Designing a minibinder against 7,8-dihydroneopterin aldolase

A lone arginine stands among aspartates and glutamates at this site on 7,8-dihydroneopterin aldolase, a folate biosynthesis enzyme, here from Actinomycetota. The site is mostly helical, with a loop bearing a proline and a phenylalanine. Every structure and outcome described here was computed from models of the complex, and none was measured.

Target sequence: MDEIRLRGLTVTGHHGVFEQEKREGQPFVIDATLGVDTREAARTDHLGDTVDYGALADELAEIVAGPSFDLIETLAERLAETALELAGVQWVEIVVHKPQAPIARQFADVAVKIRRERS

Starting minibinder, 66 residues: SMEEYDFTPEQKAWLEKFFERRFERRLKSALLRAGGEPPEEVEERVREELRPRMERFMRQFYRVSN

In silico complex, binder last:
């Protein structure tokens, strides 16, 4: 099955358990991989025949910038449900990166990766 | 509907804008795919398709926010 990949969607969000995170926010980076069949869009060259990944990016960004969740697992679940509602998407893989997580150690990134399929 | 939940005014405002924008994006996409269907019929179909999805979103959002 073909894939559409939206990589590196960077949005300021307020997710986290600490009050400073909820108040000040931090960058979150989203990767979304969509399981789709791209053959019809490629045959017709019509915008209406492909997954509207521009609209998806906007909607995912709105959720990340929206009300705070305590856990990035919760955020990831909401993003996956949103992606699966797009016509033609059979499965989605969401990665939520929180590179500035308040961990008292030197690290490059912390992330949650989930995969969800249309039932 | 939103009235079934004890959302704060800020939560309600955000949800209303979020759902309005989702509806607008889905309606635009549906109109691009419509053949000879009257626009009013496309709009009603989109509203009915989105209603249960928006209700599920509100329920999950309320559960984790409260």
């Amino acid at each position: 099955m073909d894939e559409i990949r939206l990589r590196g969607l960077t949005v300021t969000g307020h997710h986290g358990v600490f009050e400073q995170e909820k108040r000040e926010g931090q960058p979150f980076v989203i990767d979304a991989t969509l399981g789709v069949d791209t053959r019809e869009a490629a045959r017709t060259d019509h915008l209406g025949d492909t997954v509207d990944y521009g609209a998806l990016a906007d909607e995912l960004a709105e959720i990340v910038a929206g009300p705070s969740f305590d856990l990035i697992e919760t955020l990831a679940e909401r993003l996956a449900e949103t992606a699966l509602e797009l016509a033609g998407v059979q499965w989605v893989e969401i990665v939520v990166h929180k590179p500035q997580a308040p961990i008292a150690r030197q690290f490059a990134d912390v992330a949650v990766k989930i995969r969800r399929e249309r039932s | 509907s939103m009235e079934e939940y004890d959302f704060t005014p800020e939560q309600k405002a955000w949800l209303e804008k979020f759902f309005e924008r989702r509806f607008e994006r889905r309606l635009k996409s549906a109109l691009l795919r419509a053949g000879g269907e009257p626009p009013e019929e496309v709009e009603e179909r989109v509203r009915e398709e989105l209603r249960p999805r928006m209700e599920r979103f509100m329920r999950q959002f309320y559960r984790v926010s409260n």

The binder's first helix lay along target Ala55 to Ile63, and its second reached Phe69, Arg78 and Glu85. Each step edited the template, meaning the best design so far. Edited residues are always the binder's, and the partners they touched are the target's.

Step 1. Ser65Leu replaced a second-helix serine that had no steady contact. With this edit, the binder ranked above the template in predicted binding, and it became the new template. Leu65 packed against target Pro67 and Phe69, probably giving those nonpolar rings cover that serine was too small and polar to supply.

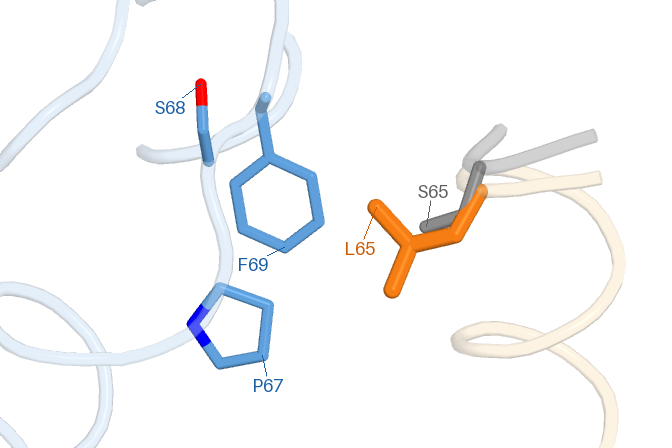
Ser65Leu beside target Pro67, Ser68 and Phe69, with the old side chain gray, the new one orange and target residues blue. In every panel, a dashed line is a polar contact in that particular model; some don't hold up in repeat predictions, and the text doesn't count them.

Step 2. Gln60Asn shortened a second-helix residue that rested on target Arg78. Predicted binding strength seemed level with the template, which was retained. Asn60 still met Arg78 and added a hydrogen bond to Glu81, but an exposed bond like this may gain little over one to water.

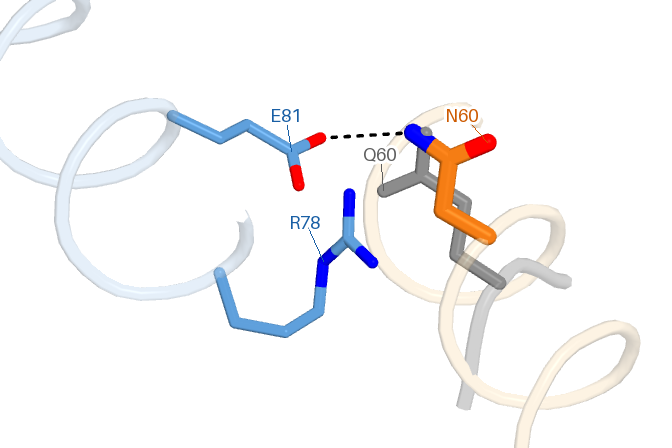
Gln60Asn with target Arg78 and Glu81.

Step 3. Leu65Tyr put an aromatic ring in place of the leucine on target Pro67 and Phe69. Computed affinity declined sharply, and leucine stayed. Tyr65 kept both partners, touched Ser68 and hydrogen-bonded to the backbone of Pro67 and Ser68. These contacts did not explain the loss, though a rigid, polar-tipped ring may have fitted less comfortably.

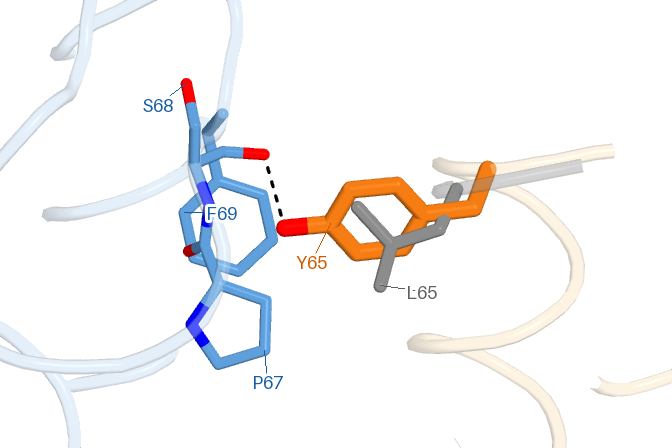
Leu65Tyr against target Pro67, Ser68 and Phe69.

Step 4. Arg21Glu + Phe61Glu changed a first-helix arginine paired with target Glu62 and a second-helix phenylalanine lying on Pro67. The binder ranked far below the template in predicted binding and was dropped. The model could not place it reliably. Either edit could have been responsible, since one faced an acid with another acid and the other brought charge to a nonpolar patch.

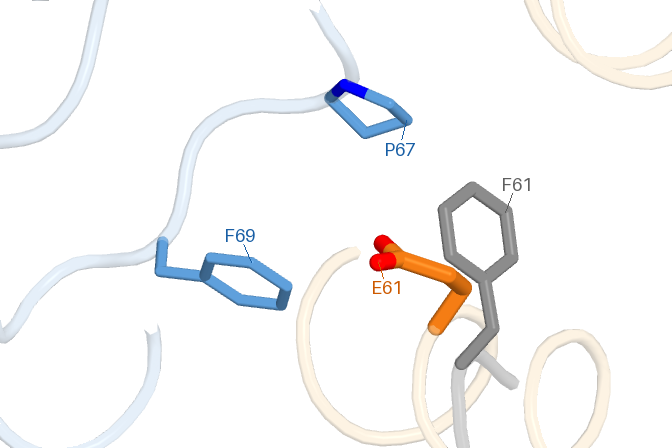
Phe61Glu near target Pro67 and Phe69.

Step 5. Arg25Lys altered a first-helix arginine that lay across target Ala55, Asp58 and Glu59 and formed salt bridges to Glu59 and Glu62. Modelled binding seemed much weaker than for the template, so arginine stayed. Lys25 reached only Asp58. Charge alone was apparently insufficient, as lysine lacks the broad guanidinium group that can span neighboring carboxylates.

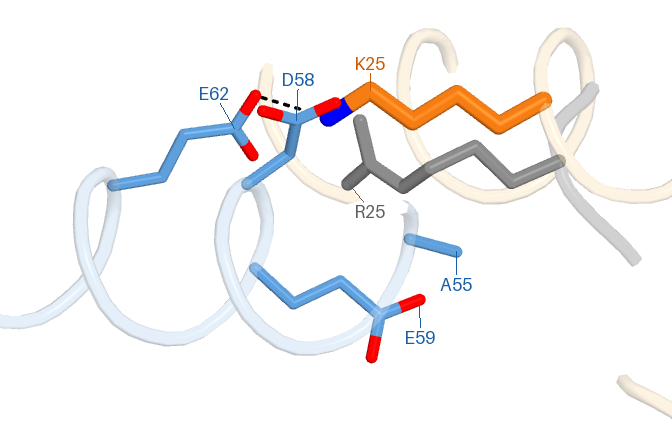
Arg25Lys among target Ala55, Asp58, Glu59 and Glu62.

Step 6. Leu32Phe + Arg63Lys changed a first-helix leucine touching target Leu47 and a second-helix arginine with no lasting partner. Predicted affinity held steady, and the template stood. Phe32 also sat on Leu47, while Lys63 remained free, so the larger ring seemed to find nothing more to cover.

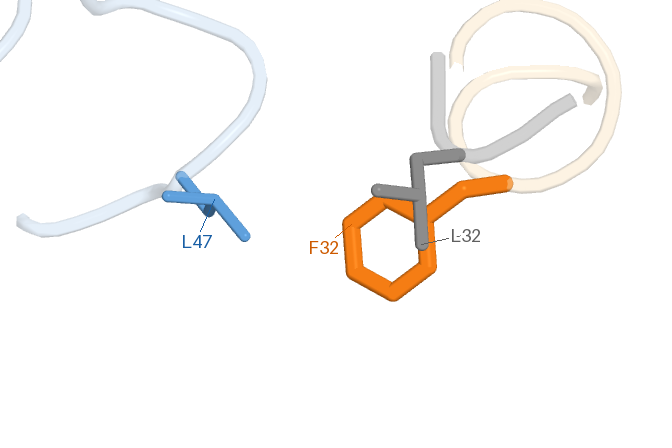
Leu32Phe next to target Leu47.

Step 7. Gln60Trp + Phe61Trp enlarged the neighbors resting on target Arg78 and Pro67, respectively. The pair ranked below the template in predicted binding and was not kept. Trp60 spread over Phe69, Thr74 and Arg78, and Trp61 covered Pro67 and Phe69, but binder Leu65 lost Phe69. The indoles may have crowded a patch that was already well filled.

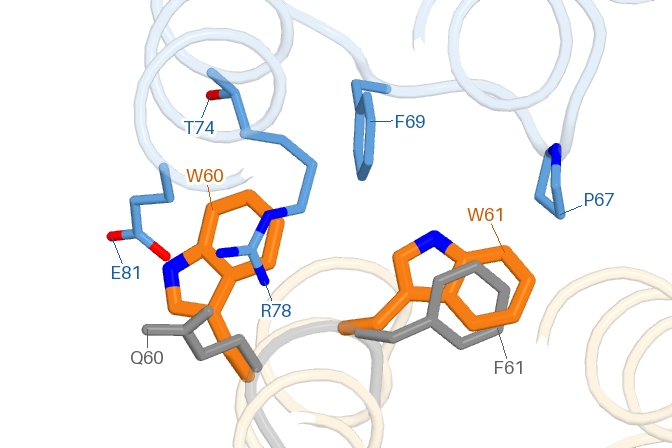
Gln60Trp + Phe61Trp with target Pro67, Phe69, Thr74, Arg78 and Glu81.

Step 8. Arg21Ile + Gln60Pro replaced the partners of target Glu62 and Arg78. Computed binding strength seemed far lower, and the template was unchanged. Neither new residue held a contact, and the binder shifted, bringing its Phe7 and Gln11 onto the Pro67 loop while its Arg25 left Ala55 and Glu59. The lost salt bridge and a proline within the helix were both plausible causes.

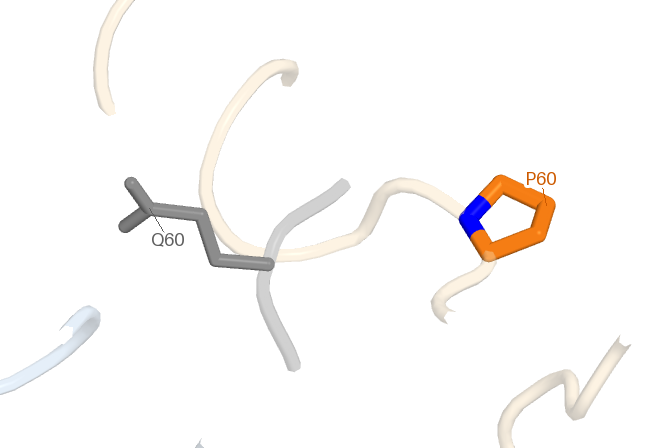
Gln60Pro, with the old binder laid onto the new pose and no target residue near enough to draw.

Step 9. Arg53Asn + Gln60Glu changed a second-helix arginine that touched target Glu85 and hydrogen-bonded to its backbone, along with the glutamine on Arg78. Predicted affinity improved, and both edits entered the template. Asn53 touched Glu85 without the hydrogen bond, and Glu60 lay against Arg78. An acid beside the site's only basic residue may have helped, although no salt bridge appeared and the edits were not separated.

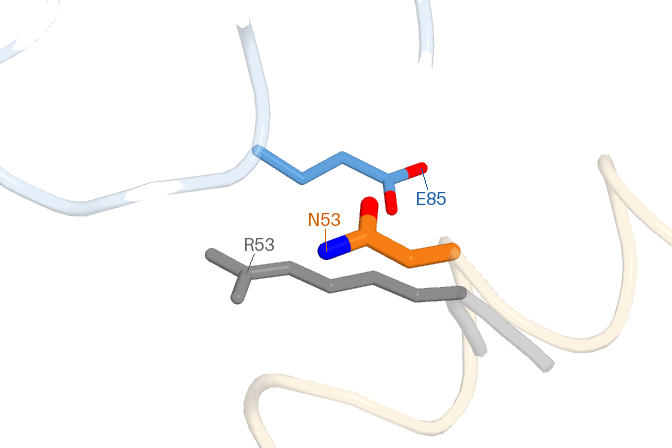
Arg53Asn beside target Glu85.

Step 10. Leu32Val trimmed the leucine on target Leu47. The binder ranked alongside the template in predicted binding, so leucine remained. Val32 left Leu47 and only grazed Gly48. Taken with the phenylalanine result, this suggested that the peripheral contact contributed little.

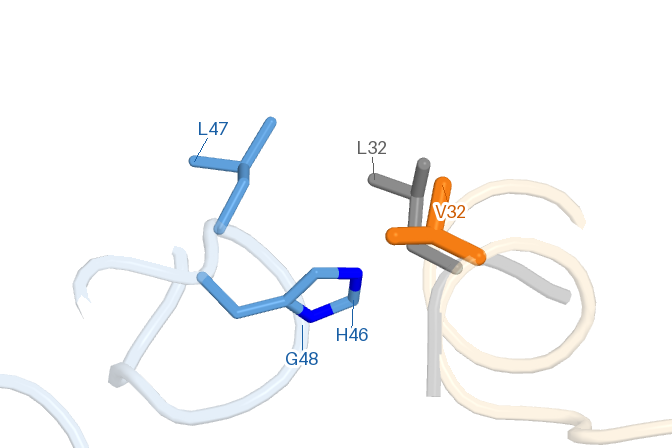
Leu32Val near target His46, Leu47 and Gly48.

Step 11. Glu4Asp + Ser29Gln changed a loop residue with no steady partner and a first-helix serine that brushed target Asp52. Modelled binding seemed stronger than for the template, and both edits were carried forward. Asp4 made no contact, whereas Gln29 packed on Asp52 and hydrogen-bonded to the backbone of Leu47, Gly48 and Thr50. The longer reach of its amide was the likelier explanation, though it was not tested alone.

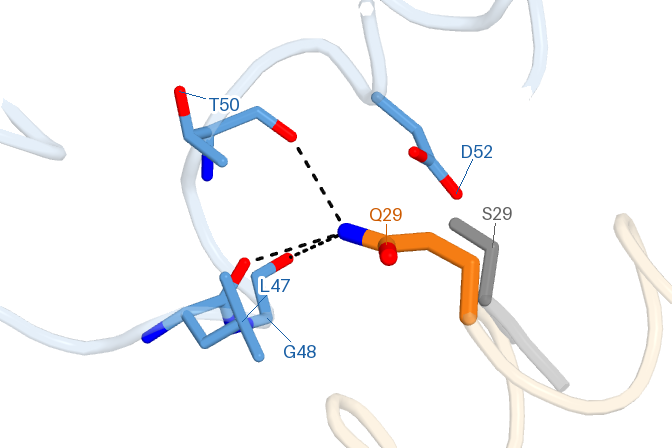
Ser29Gln with target Leu47, Gly48, Thr50 and Asp52.

Step 12. Arg21Tyr + Phe57Leu replaced the arginine bridging to target Glu62 and a second-helix ring in faint contact with Ile63 and Thr82. Predicted affinity fell steeply, and the template stood. No dependable binding arrangement emerged. Every replacement of Arg21 had fared badly, hinting that its charge mattered, but each had come with another edit.

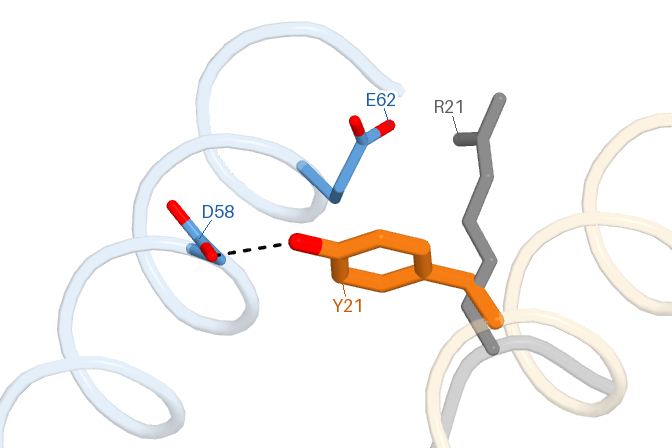
Arg21Tyr near target Asp58 and Glu62.

Step 13. Trp14Tyr + Arg26Pro edited the first helix, where the tryptophan covered target Ile63, Gly66 and Pro67 and the arginine paired with Glu59. The variant ranked far below the template in predicted binding and was discarded. Its position on the target was uncertain. Proline could have disrupted the helix as well as removing a charge, and tyrosine offered less nonpolar surface.

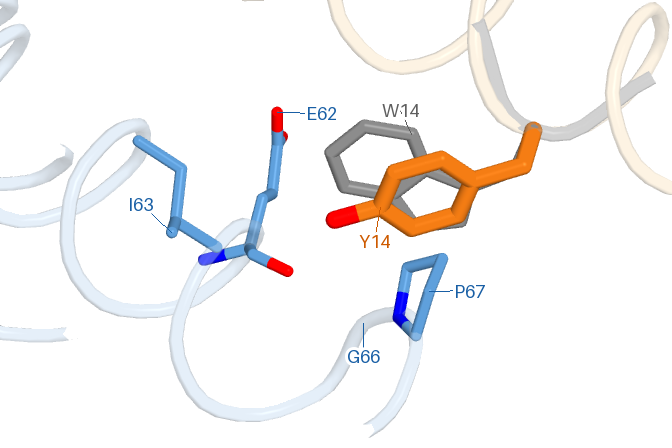
Trp14Tyr, with the variant laid onto the earlier pose, beside target Glu62, Ile63, Gly66 and Pro67.

Step 14. Gln29Ser + Glu60Gln restored the starting residues in place of the glutamine bonded to the target backbone around Gly48 and the glutamate on Arg78. Computed binding strength seemed lower, so the template kept Gln29 and Glu60. Ser29 had no steady contact, while Gln60 still touched Arg78. This agreed with steps 9 and 11 without showing which position mattered more.

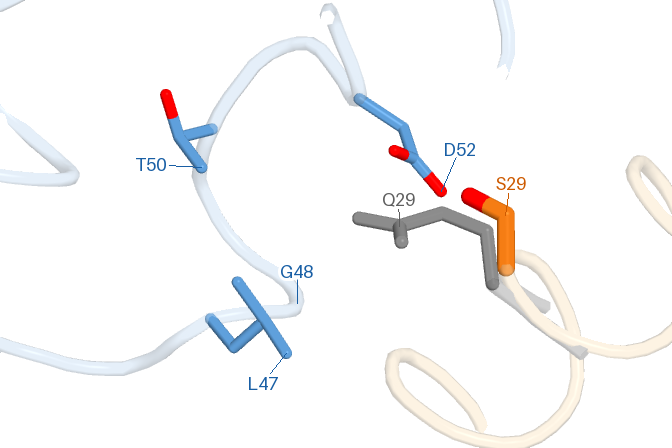
Gln29Ser with target Leu47, Gly48, Thr50 and Asp52.

Step 15. Trp14Phe + Phe18Leu shrank the tryptophan over target Ile63, Gly66 and Pro67 and the first-helix phenylalanine on Glu62 and Ile63. Predicted affinity declined greatly, and neither edit was kept. Phe14 retained the same partners, but Leu18 touched only Ile63, and the binder lost its Arg22 bridge to Glu85 and its Arg25 bridge to Glu62. The larger rings may have seated the helix so that those arginines lined up.

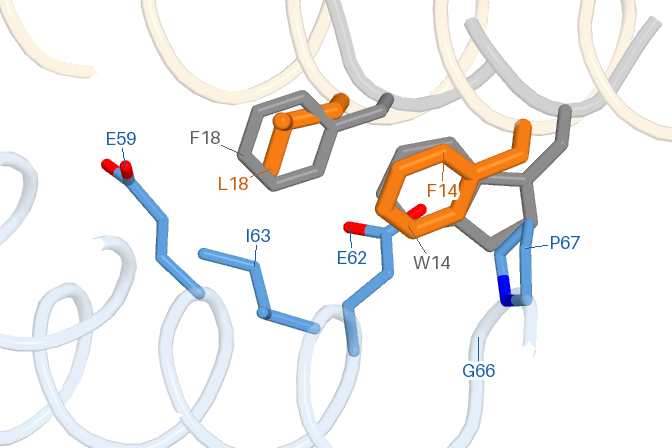
Trp14Phe + Phe18Leu against target Glu59, Glu62, Ile63, Gly66 and Pro67.

Step 16. Arg22Glu reversed the charge of a first-helix residue bridging target Glu59 and Glu85. The binder ranked far below the template in predicted binding, and arginine stayed. The model found no convincing placement, probably because a carboxylate between those acids turned attraction into repulsion.

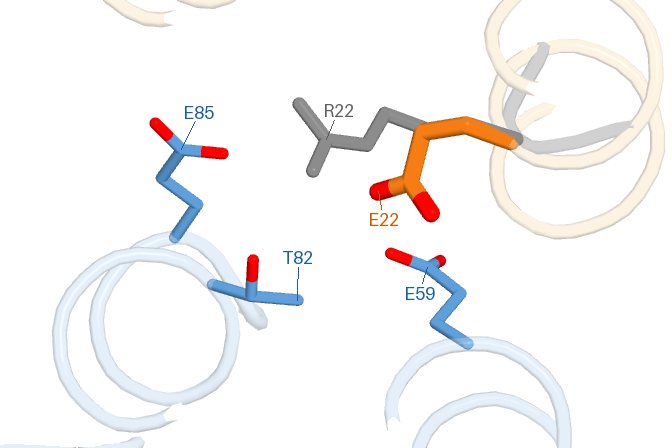
Arg22Glu, with the variant laid onto the earlier pose, near target Glu59, Thr82 and Glu85.

Step 17. Arg25Phe put a ring in place of the arginine lying on target Ala55, Asp58 and Glu59 and paired with Glu62. Modelled binding seemed far weaker, and the template was retained. The complex could not be modelled with confidence. Since lysine had also done poorly, this acidic surface appeared to need arginine's charge and shape together.

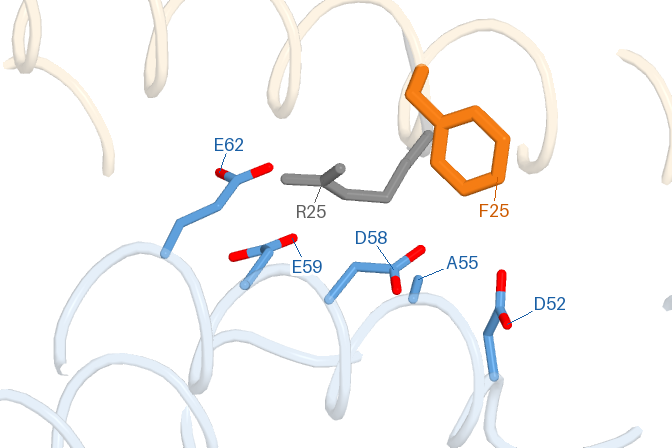
Arg25Phe, with the variant laid onto the earlier pose, among target Asp52, Ala55, Asp58, Glu59 and Glu62.

Step 18. Arg33Lys + Asn53Gln changed a first-helix arginine that touched target Gly48 and hydrogen-bonded to its backbone, plus the asparagine on Glu85. Predicted affinity improved, and the pair was adopted. Lys33 touched Gly48 without the bond, while Gln53 reached the Glu85 backbone. Binder Arg26 also bonded to that backbone, giving up its Glu59 salt bridge. A better hold around Glu85 may have outweighed the losses, though neither edit was isolated.

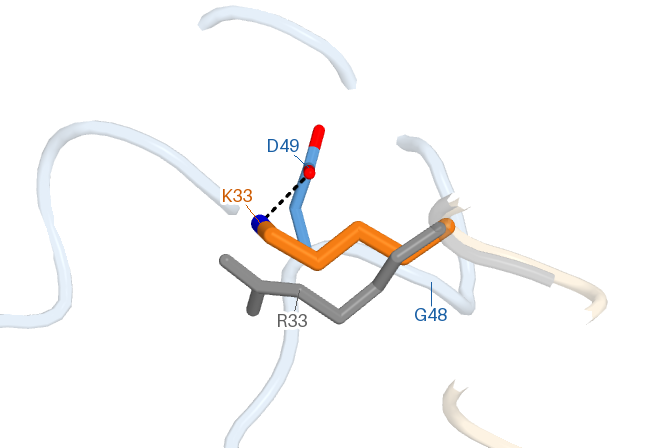
Arg33Lys beside target Gly48 and Asp49.

The design from step 18 was the best overall, carrying Glu4Asp + Ser29Gln + Arg33Lys + Arg53Gln + Gln60Glu + Ser65Leu. Its predicted binding ranked far above that of the start, and its interface was modelled with confidence.

Final sequence: SMEDYDFTPEQKAWLEKFFERRFERRLKQALLKAGGEPPEEVEERVREELRPQMERFMREFYRVLN

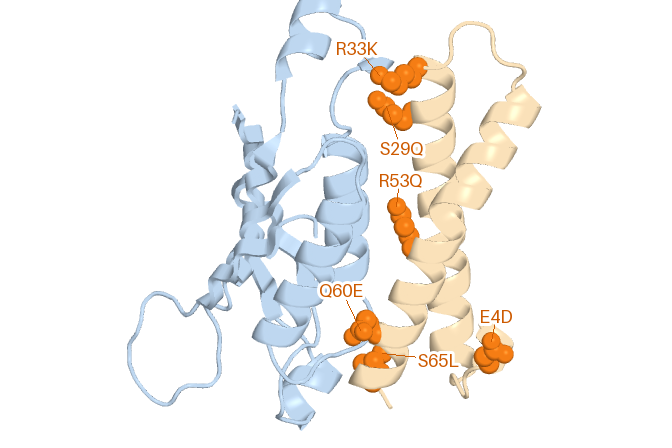
The final complex, with the target pale blue, the binder pale orange and side chains that differ from the start as orange spheres.

The predictions favored a binder that met target Asp58, Glu59, Glu62 and Glu85 with arginines, most clearly at binder positions 22 and 25 and probably at 21. Over target Ile63, Gly66, Pro67 and Phe69, they favored nonpolar side chains of the right size: Trp14, Phe18, Phe61 and Leu65, with only the leucine tested alone. At the edges, evidence from paired edits supported glutamines at 29 and 53 to reach the target backbone around Gly48 and at Glu85, and glutamate at 60 beside Arg78. Position 32 tolerated both larger and smaller nonpolar residues.

The predictions argued against acids facing the acidic helix, lysine or phenylalanine at 25, and tyrosine at 65. Variants with helical prolines, smaller side chains at 14 and 18, or tryptophans at 60 and 61 also fared poorly. Added contacts did not guarantee stronger predicted binding, and the gains came from modest changes around an unchanged core of arginines and aromatic rings.